Sequence changes in a nanobody against a lipocalin-like domain protein

The target is a lipocalin-like domain protein from Rhodobacterales, shown here as a sequence that may be one domain of it: MLVALLAGCAAPSLPRAPLPLRNPTAPVASQLDATLARLSGDWVVVQGAGMAPGTALGFGPGSVRIGGAALPASDTGKGRLMLGGQAVWVHWLDADNRTAAMGDPGGGRVWIMDRTGAPGERLTAAREILSWYGYDLARLEAR
The binder is a nanobody, numbered sequentially along the chain, and its starting parent sequence is: QVQLQESGGGLVQAGGSLRLSCAASGNSRAYRTMGWYRQAPGKEREFVAAIFPGNFTLYADSVKGRFTISRDNAKNTVYLQMNSLKPEDTAVYYCASGSHDYWGQGTQVTVSS

Backbone model:
Amino acid sequence: MLVALLAGCAAPSLPRAPLPLRNPTAPVASQLDATLARLSGDWVVVQGAGMAPGTALGFGPGSVRIGGAALPASDTGKGRLMLGGQAVWVHWLDADNRTAAMGDPGGGRVWIMDRTGAPGERLTAAREILSWYGYDLARLEAR
Amino acid sequence: QVQLQESGGGLVQAGGSLRLSCAASGNSRAYRTMGWYRQAPGKEREFVAAIFPGNFTLYADSVKGRFTISRDNAKNTVYLQMNSLKPEDTAVYYCASGSHDYWGQGTQVTVSS
């Protein structure tokens, strides 16, 4: 399956913002205990750049479905993932696994996703955490 | 505008505990996100812990499980409970606003072996 996707179609990849989204000199980290297993199940993007609001994600063992497209997914440890061959860090995953702030520290994409699409106070926290890590909040789209 | 005052530092034996406080005065919007940093002699200031709207928290890996950040909004005070202290935790601890525009003067924590 993975080989066929790479050989027979455009290489799997995540959407990318046209300009870098993060101050590269800002300190940045991933959440060490945010594993692919904790992300398991369904999510919807509530705000993002390089990932459109309303995009559905479904995480499973070794895979992520994004907007209907299945991509390989692997957990490289320390809250860092490979999704479709692209590095994605989990910057925050709330203790109840309901809301997450995800990003590429290289500045190609950043998003906030939620199990229900209605994160409440978790949205404000996710935005402040991303700002803390140097992401440009003005670039986030919301619906 | 915003003034931040740390307290609670001191000398403690390895394995011991301290609680730091950061009292904030002035513009209440600056208190939405508050954090702690520390700086050991000759080293750059490093992140320790932060508390965000809704009381969501982040910790540096080196302190996770040992330190707890909390706040009392009625007193405009943020706390850092430090347990299981190690000599490597020796530093001046600073509180800061979420914008990083406002910093306290610092409080010394010394952990003896």
Whether a swap helps or hurts binding is in every case a computed prediction, as are the structures; none of these outcomes was measured in an experiment.

Trial 1 places phenylalanine in place of Leu58, in the binder's CDR2. The swap is disfavored by the calculation, and Leu58 stays. In the parent sequence, Leu58 packs against Ile129 and Tyr133 on a target helix. With phenylalanine the model finds no placement it can trust, so no new contacts can be read. Phenylalanine is also greasy, so its larger size is the likelier problem.

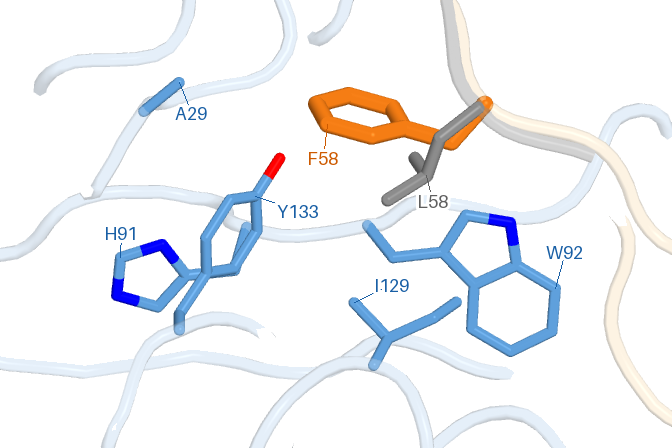
Phenylalanine in place of Leu58 (orange over gray), laid onto the earlier design's pose, with target residues Ala29, His91, Trp92, Ile129 and Tyr133 in blue. Dashes in these pictures mark polar contacts in a single prediction; the text follows the consensus of the predictions, so the two can differ.

Trial 2 puts serine in place of Pro53, also in CDR2. Predicted affinity rises, and serine is carried forward. Pro53 rests against the target's Thr124 and Glu128. Ser53 keeps the Thr124 contact and hydrogen-bonds to Glu128 through both its side chain and its backbone. A small polar residue probably suits this acidic spot better than proline, whose side chain cannot hydrogen-bond.

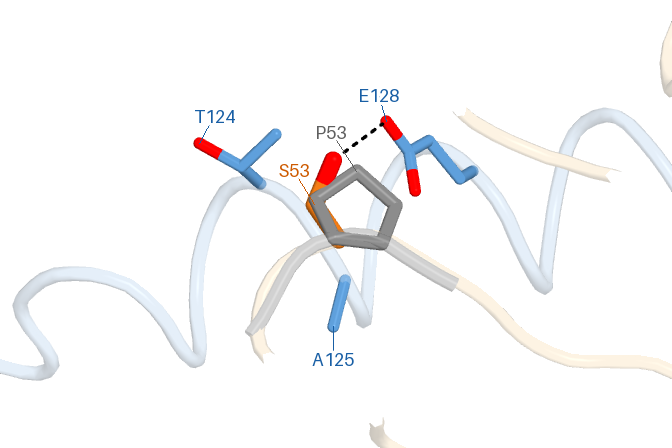
Serine in place of Pro53, with target residues Thr124, Ala125 and Glu128.

In trial 3, tyrosine goes in place of Phe56 in CDR2. The calculation sees essentially no difference, so the parent sequence keeps Phe56. The phenylalanine lies against the target's Trp92, Glu121, Arg122 and Ala125; tyrosine holds all of these but Glu121. Both side chains are aromatic and close in size, which may be why the exchange is neutral.

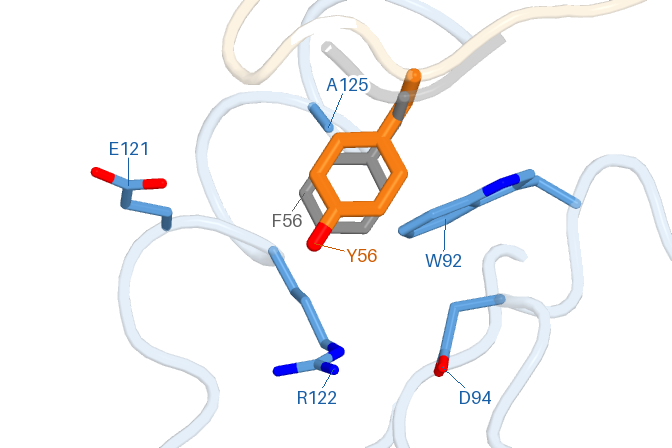
Tyrosine in place of Phe56, with target residues Trp92, Asp94, Glu121, Arg122 and Ala125.

Trial 4 tests leucine in place of Phe52, near the middle of CDR2. Predicted affinity falls sharply, and Phe52 remains. That phenylalanine packs against Glu128, Ile129 and Trp132 along the target helix. The leucine version has no reliable modelled pose, so the contacts cannot show what goes wrong.

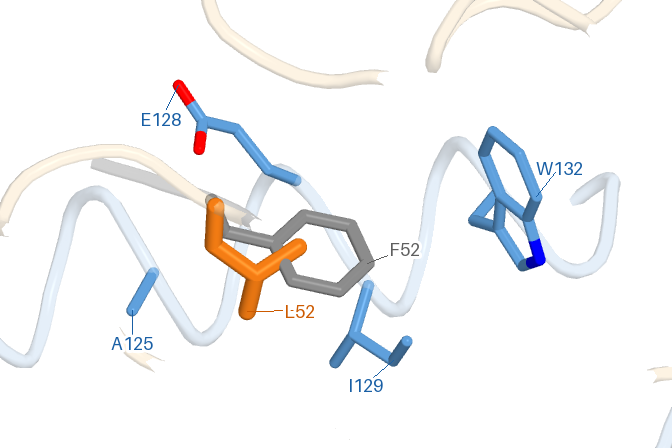
Leucine in place of Phe52, with target residues Ala125, Glu128, Ile129 and Trp132.

Trial 5 returns to position 58, with isoleucine in place of Leu58. This swap is favored by the calculation and joins the parent sequence. Leu58 packs against Ile129 and Tyr133, while Ile58 makes only light contact with those two and with Trp92. The contacts therefore do not explain the gain. The two side chains are equally greasy and differ only in where they branch, so shape is a possible reason.

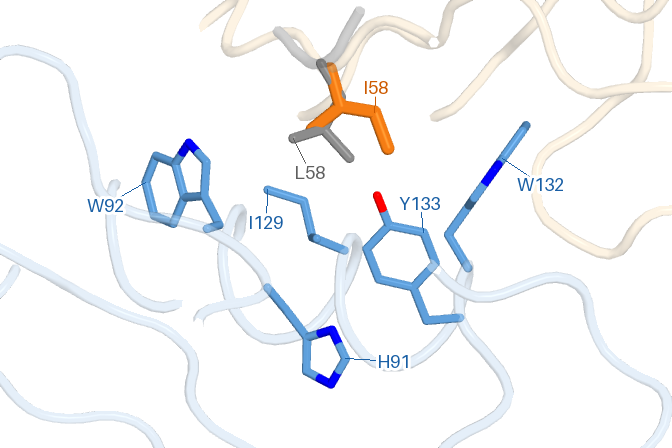
Isoleucine in place of Leu58, with target residues His91, Trp92, Ile129, Trp132 and Tyr133.

Trial 6 sets leucine in place of Gly54 in CDR2. It is strongly disfavored by the calculation, and the glycine stays. Gly54 only grazes the target's Glu121, so little direct contact is at stake. No dependable pose emerges with leucine. Glycine has no side chain, and the added bulk may simply not fit here.

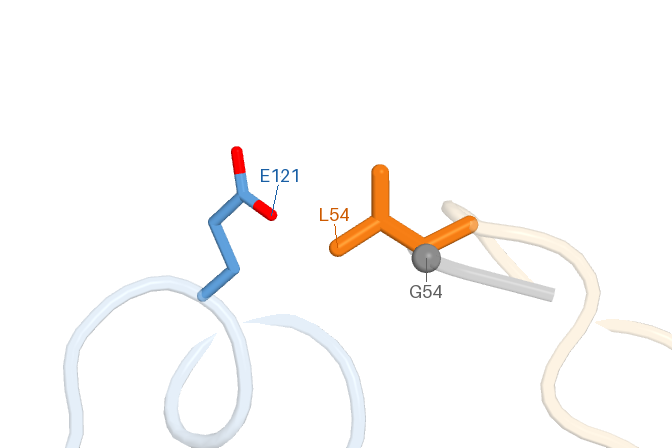
Leucine in place of Gly54, with target residue Glu121.

Trial 7 repeats an earlier swap on the updated parent sequence: tyrosine in place of Phe56, now alongside Ser53 and Ile58. Once more the prediction hardly moves, and Phe56 is kept. The phenylalanine contacts Trp92, Arg122 and Ala125, and tyrosine keeps all three while adding Glu121. The Glu121 contact comes and goes between the two tests without any visible effect on the outcome.

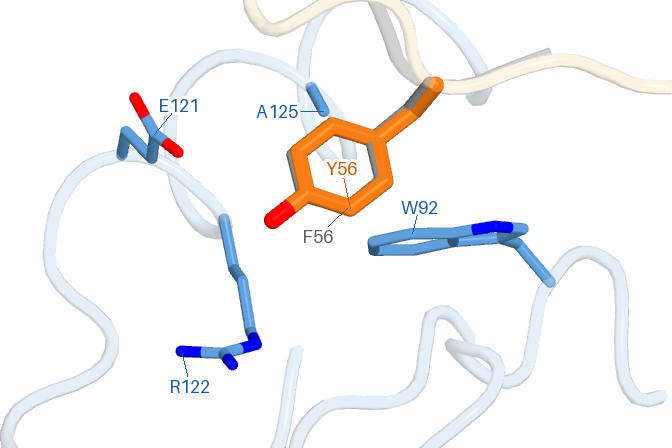
Tyrosine in place of Phe56 on the updated parent sequence, with target residues Trp92, Glu121, Arg122 and Ala125.

Trial 8 combines two CDR2 swaps, tyrosine in place of Phe56 and glutamine in place of Ile58. Predicted affinity falls, and neither is kept. Tyr56 holds Trp92 and Ala125 but loses Arg122. Gln58 packs against Trp92 and Ile129, and its side chain hydrogen-bonds to the backbone of the target's His91. Elsewhere, the binder's Tyr37 gains Pro27 and Ser53 loses Thr124. Since tyrosine alone is neutral on this same parent sequence, the glutamine is the likelier cause: a polar side chain seems a poor trade for a greasy one here, even with a new hydrogen bond.

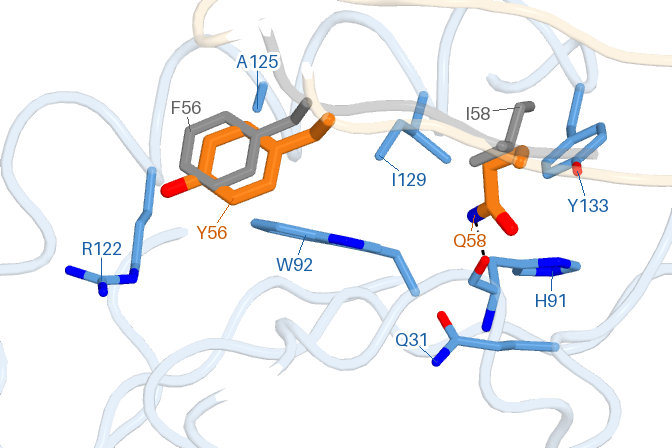
Tyrosine in place of Phe56 and glutamine in place of Ile58, with target residues Gln31, His91, Trp92, Arg122, Ala125, Ile129 and Tyr133.

Trial 9 changes two loops at once, with glutamine in place of Thr33 in CDR1 and glutamate in place of Ser53 in CDR2. The pair is strongly disfavored by the calculation, and both original residues stay. Thr33 hydrogen-bonds to Glu128 and packs against Trp132; Ser53 hydrogen-bonds to Glu128 and touches Thr124. The double variant yields no credible pose. A negative glutamate close to the target's negative Glu128 is a plausible source of trouble, but the trial cannot separate the two swaps.

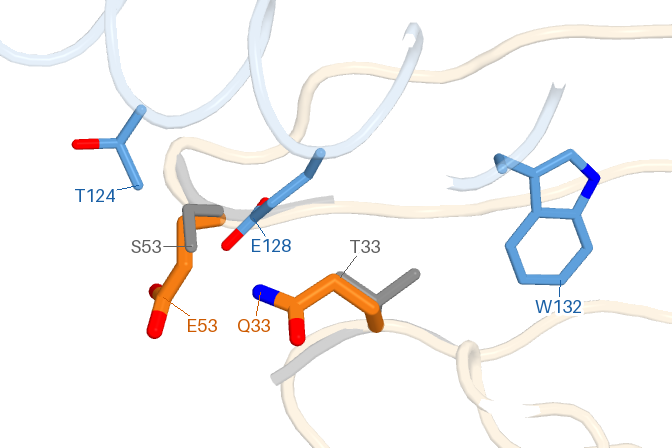
Glutamine in place of Thr33 and glutamate in place of Ser53, laid onto the earlier design's pose, with target residues Thr124, Glu128 and Trp132.

Trial 10 introduces leucine in place of Gly35 in CDR1. Predicted affinity drops by a large margin, and Gly35 is retained. The glycine makes only faint contact with the target's Trp132, and the leucine variant cannot be placed with confidence. As a guess, the space at this position is too tight for a side chain.

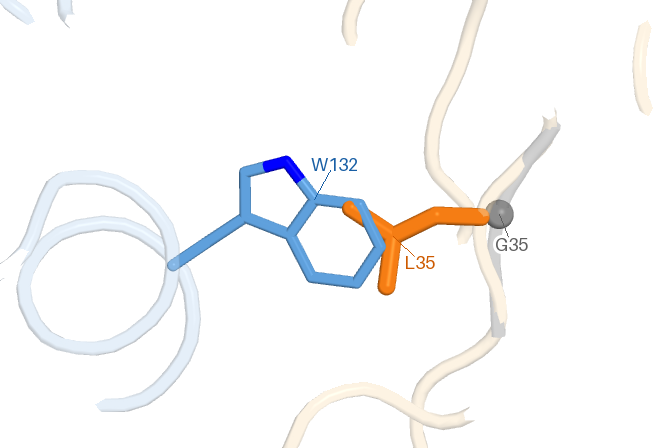
Leucine in place of Gly35, laid onto the earlier design's pose, with target residue Trp132.

Trial 11 tries isoleucine in place of Phe52. The calculation disfavors it heavily, so phenylalanine stays. What the parent sequence has here is packing against Glu128, Ile129 and Trp132; what isoleucine would make is unknown, because its modelled pose is not reliable. The contacts offer no explanation.

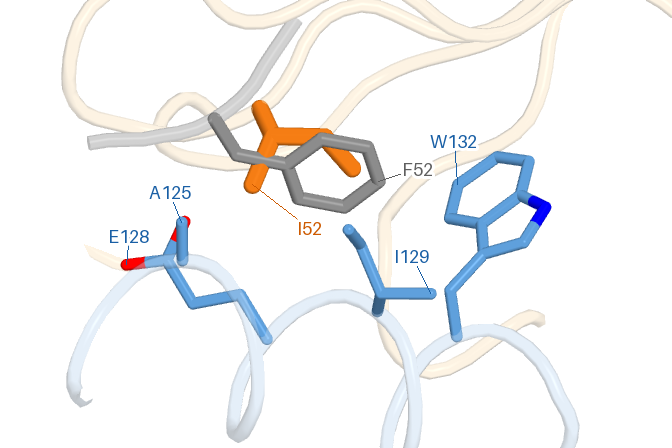
Isoleucine in place of Phe52, with target residues Ala125, Glu128, Ile129 and Trp132.

Trial 12 pairs valine in place of Ala50 with serine in place of Phe52, both in CDR2. Predicted affinity again falls a long way, and both swaps are dropped. Ala50 packs against Trp132, and Phe52 against Glu128, Ile129 and Trp132. The variant has no pose worth interpreting. Serine gives up greasy surface facing Ile129 and Trp132, which may hurt, but the valine could share the blame.

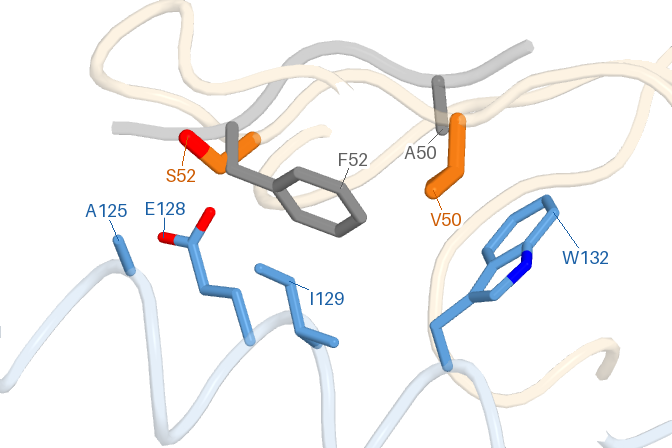
Valine in place of Ala50 and serine in place of Phe52, with target residues Ala125, Glu128, Ile129 and Trp132.

Trial 13 joins valine in place of Phe52 with tyrosine in place of Phe56. Predicted affinity rises, and both swaps enter the parent sequence. Val52 keeps Glu128 and Ile129, gives up Trp132 and picks up Ala125. Tyr56 stays on Trp92 and Ala125 without Arg122. Around them, the binder's Tyr37 gains Pro27, Phe47 gains Ala29 and Tyr133, and Ser53 loses Thr124. Tyrosine alone was neutral on this parent sequence, so the gain appears to need the valine, though whether valine would help beside Phe56 is untested. Why valine succeeds where leucine and isoleucine fail is not evident from the contacts.

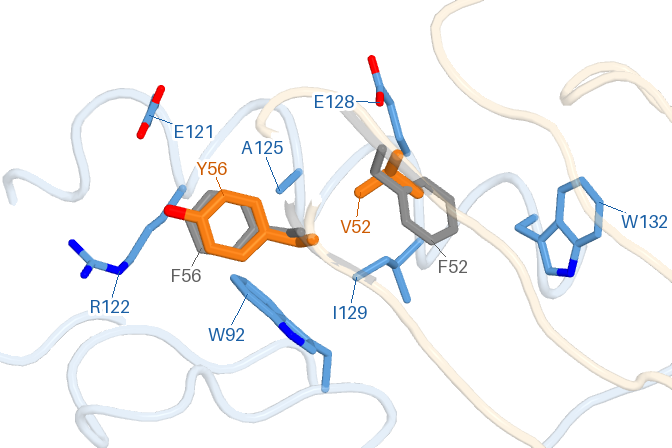
Valine in place of Phe52 and tyrosine in place of Phe56, with target residues Trp92, Glu121, Arg122, Ala125, Glu128, Ile129 and Trp132.

Trial 14 puts phenylalanine in place of Val52 and asparagine in place of Ile58. The combination is strongly disfavored by the calculation, and the parent sequence is unchanged. Val52 packs against Ala125, Glu128 and Ile129, while Ile58 now sits firmly on Ile129, Trp132 and Tyr133. No trustworthy pose replaces them. Restoring phenylalanine alone would recreate the variant of trial 7, which gave a confident model, so the polar asparagine probably carries much of the loss.

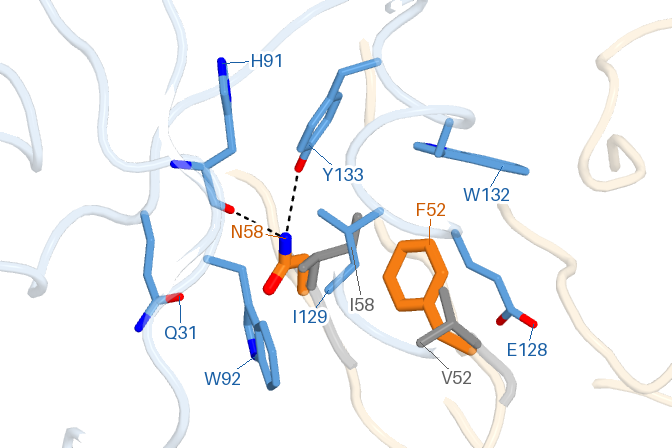
Phenylalanine in place of Val52 and asparagine in place of Ile58, with target residues Gln31, His91, Trp92, Glu128, Ile129, Trp132 and Tyr133.

Trial 15 substitutes arginine in place of Ser53. Predicted affinity falls steeply, and serine stays. Yet the contacts look richer: Arg53 forms a salt bridge with Glu128, keeps the backbone hydrogen bond to it and touches Thr124. They do not account for the result; the much larger side chain may carry a cost that they don't show.

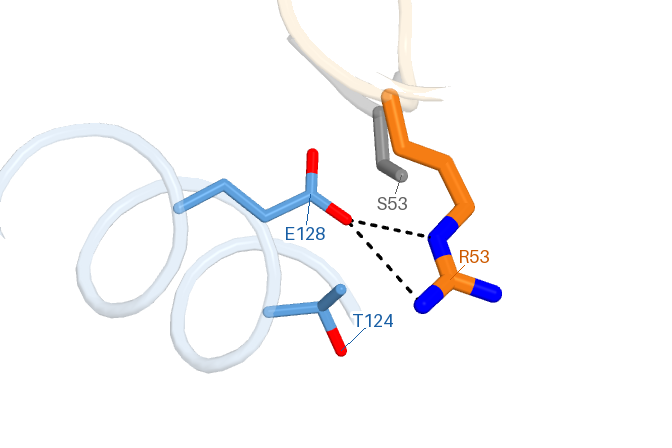
Arginine in place of Ser53, with target residues Thr124 and Glu128.

Trial 16 moves to CDR3, with lysine in place of Gly98. It is disfavored by the calculation, and glycine is kept. Both residues only skim the target's Trp132, and the neighboring Ser99 of the binder gains a hydrogen bond to the target's Ser131. Nothing in these contacts explains the fall.

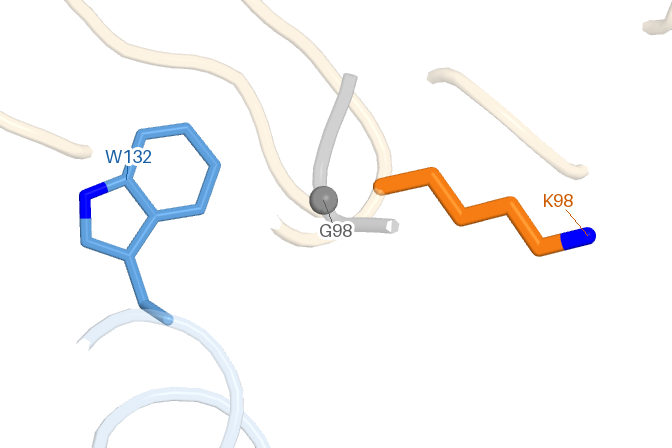
Lysine in place of Gly98, with target residue Trp132.

The best design overall is therefore the one set in trial 13, carrying Val52, Ser53, Tyr56 and Ile58, and its predicted affinity is far above that of the starting nanobody: QVQLQESGGGLVQAGGSLRLSCAASGNSRAYRTMGWYRQAPGKEREFVAAIVSGNYTIYADSVKGRFTISRDNAKNTVYLQMNSLKPEDTAVYYCASGSHDYWGQGTQVTVSS

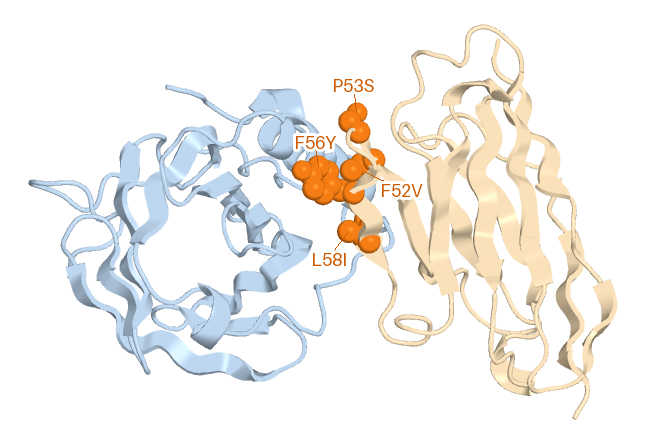
The whole final complex, target in pale blue and binder in pale orange, with the side chains that differ from the start shown as orange spheres.

What this target wants, as far as the predictions go, is a CDR2 fitted closely to the helix that carries Ala125, Glu128, Ile129 and Trp132. At position 58 they favor isoleucine over leucine, and they speak against bulky phenylalanine and, less cleanly because other swaps came along, against polar glutamine and asparagine. At position 53 they favor small, polar serine next to Glu128; arginine fails despite its salt bridge, and glutamate fails in company with another swap. Position 56 accepts either phenylalanine or tyrosine against Trp92 and Ala125. Position 52 is the least predictable: valine does best, seen only with Tyr56, while leucine and isoleucine do badly, so similar greasy residues should not be assumed interchangeable. Glycines 35, 54 and 98 are best left alone, since each side chain tried there lowers the prediction. Around this core, the binder's Thr33 hydrogen-bonds to Glu128, and Tyr37, Phe47, Ala50 and His100 all pack against Trp132. Those residues were never tested singly, so keeping them is a sensible default rather than a demonstrated need. The broadest caution is that an added hydrogen bond or salt bridge does not guarantee a better prediction here.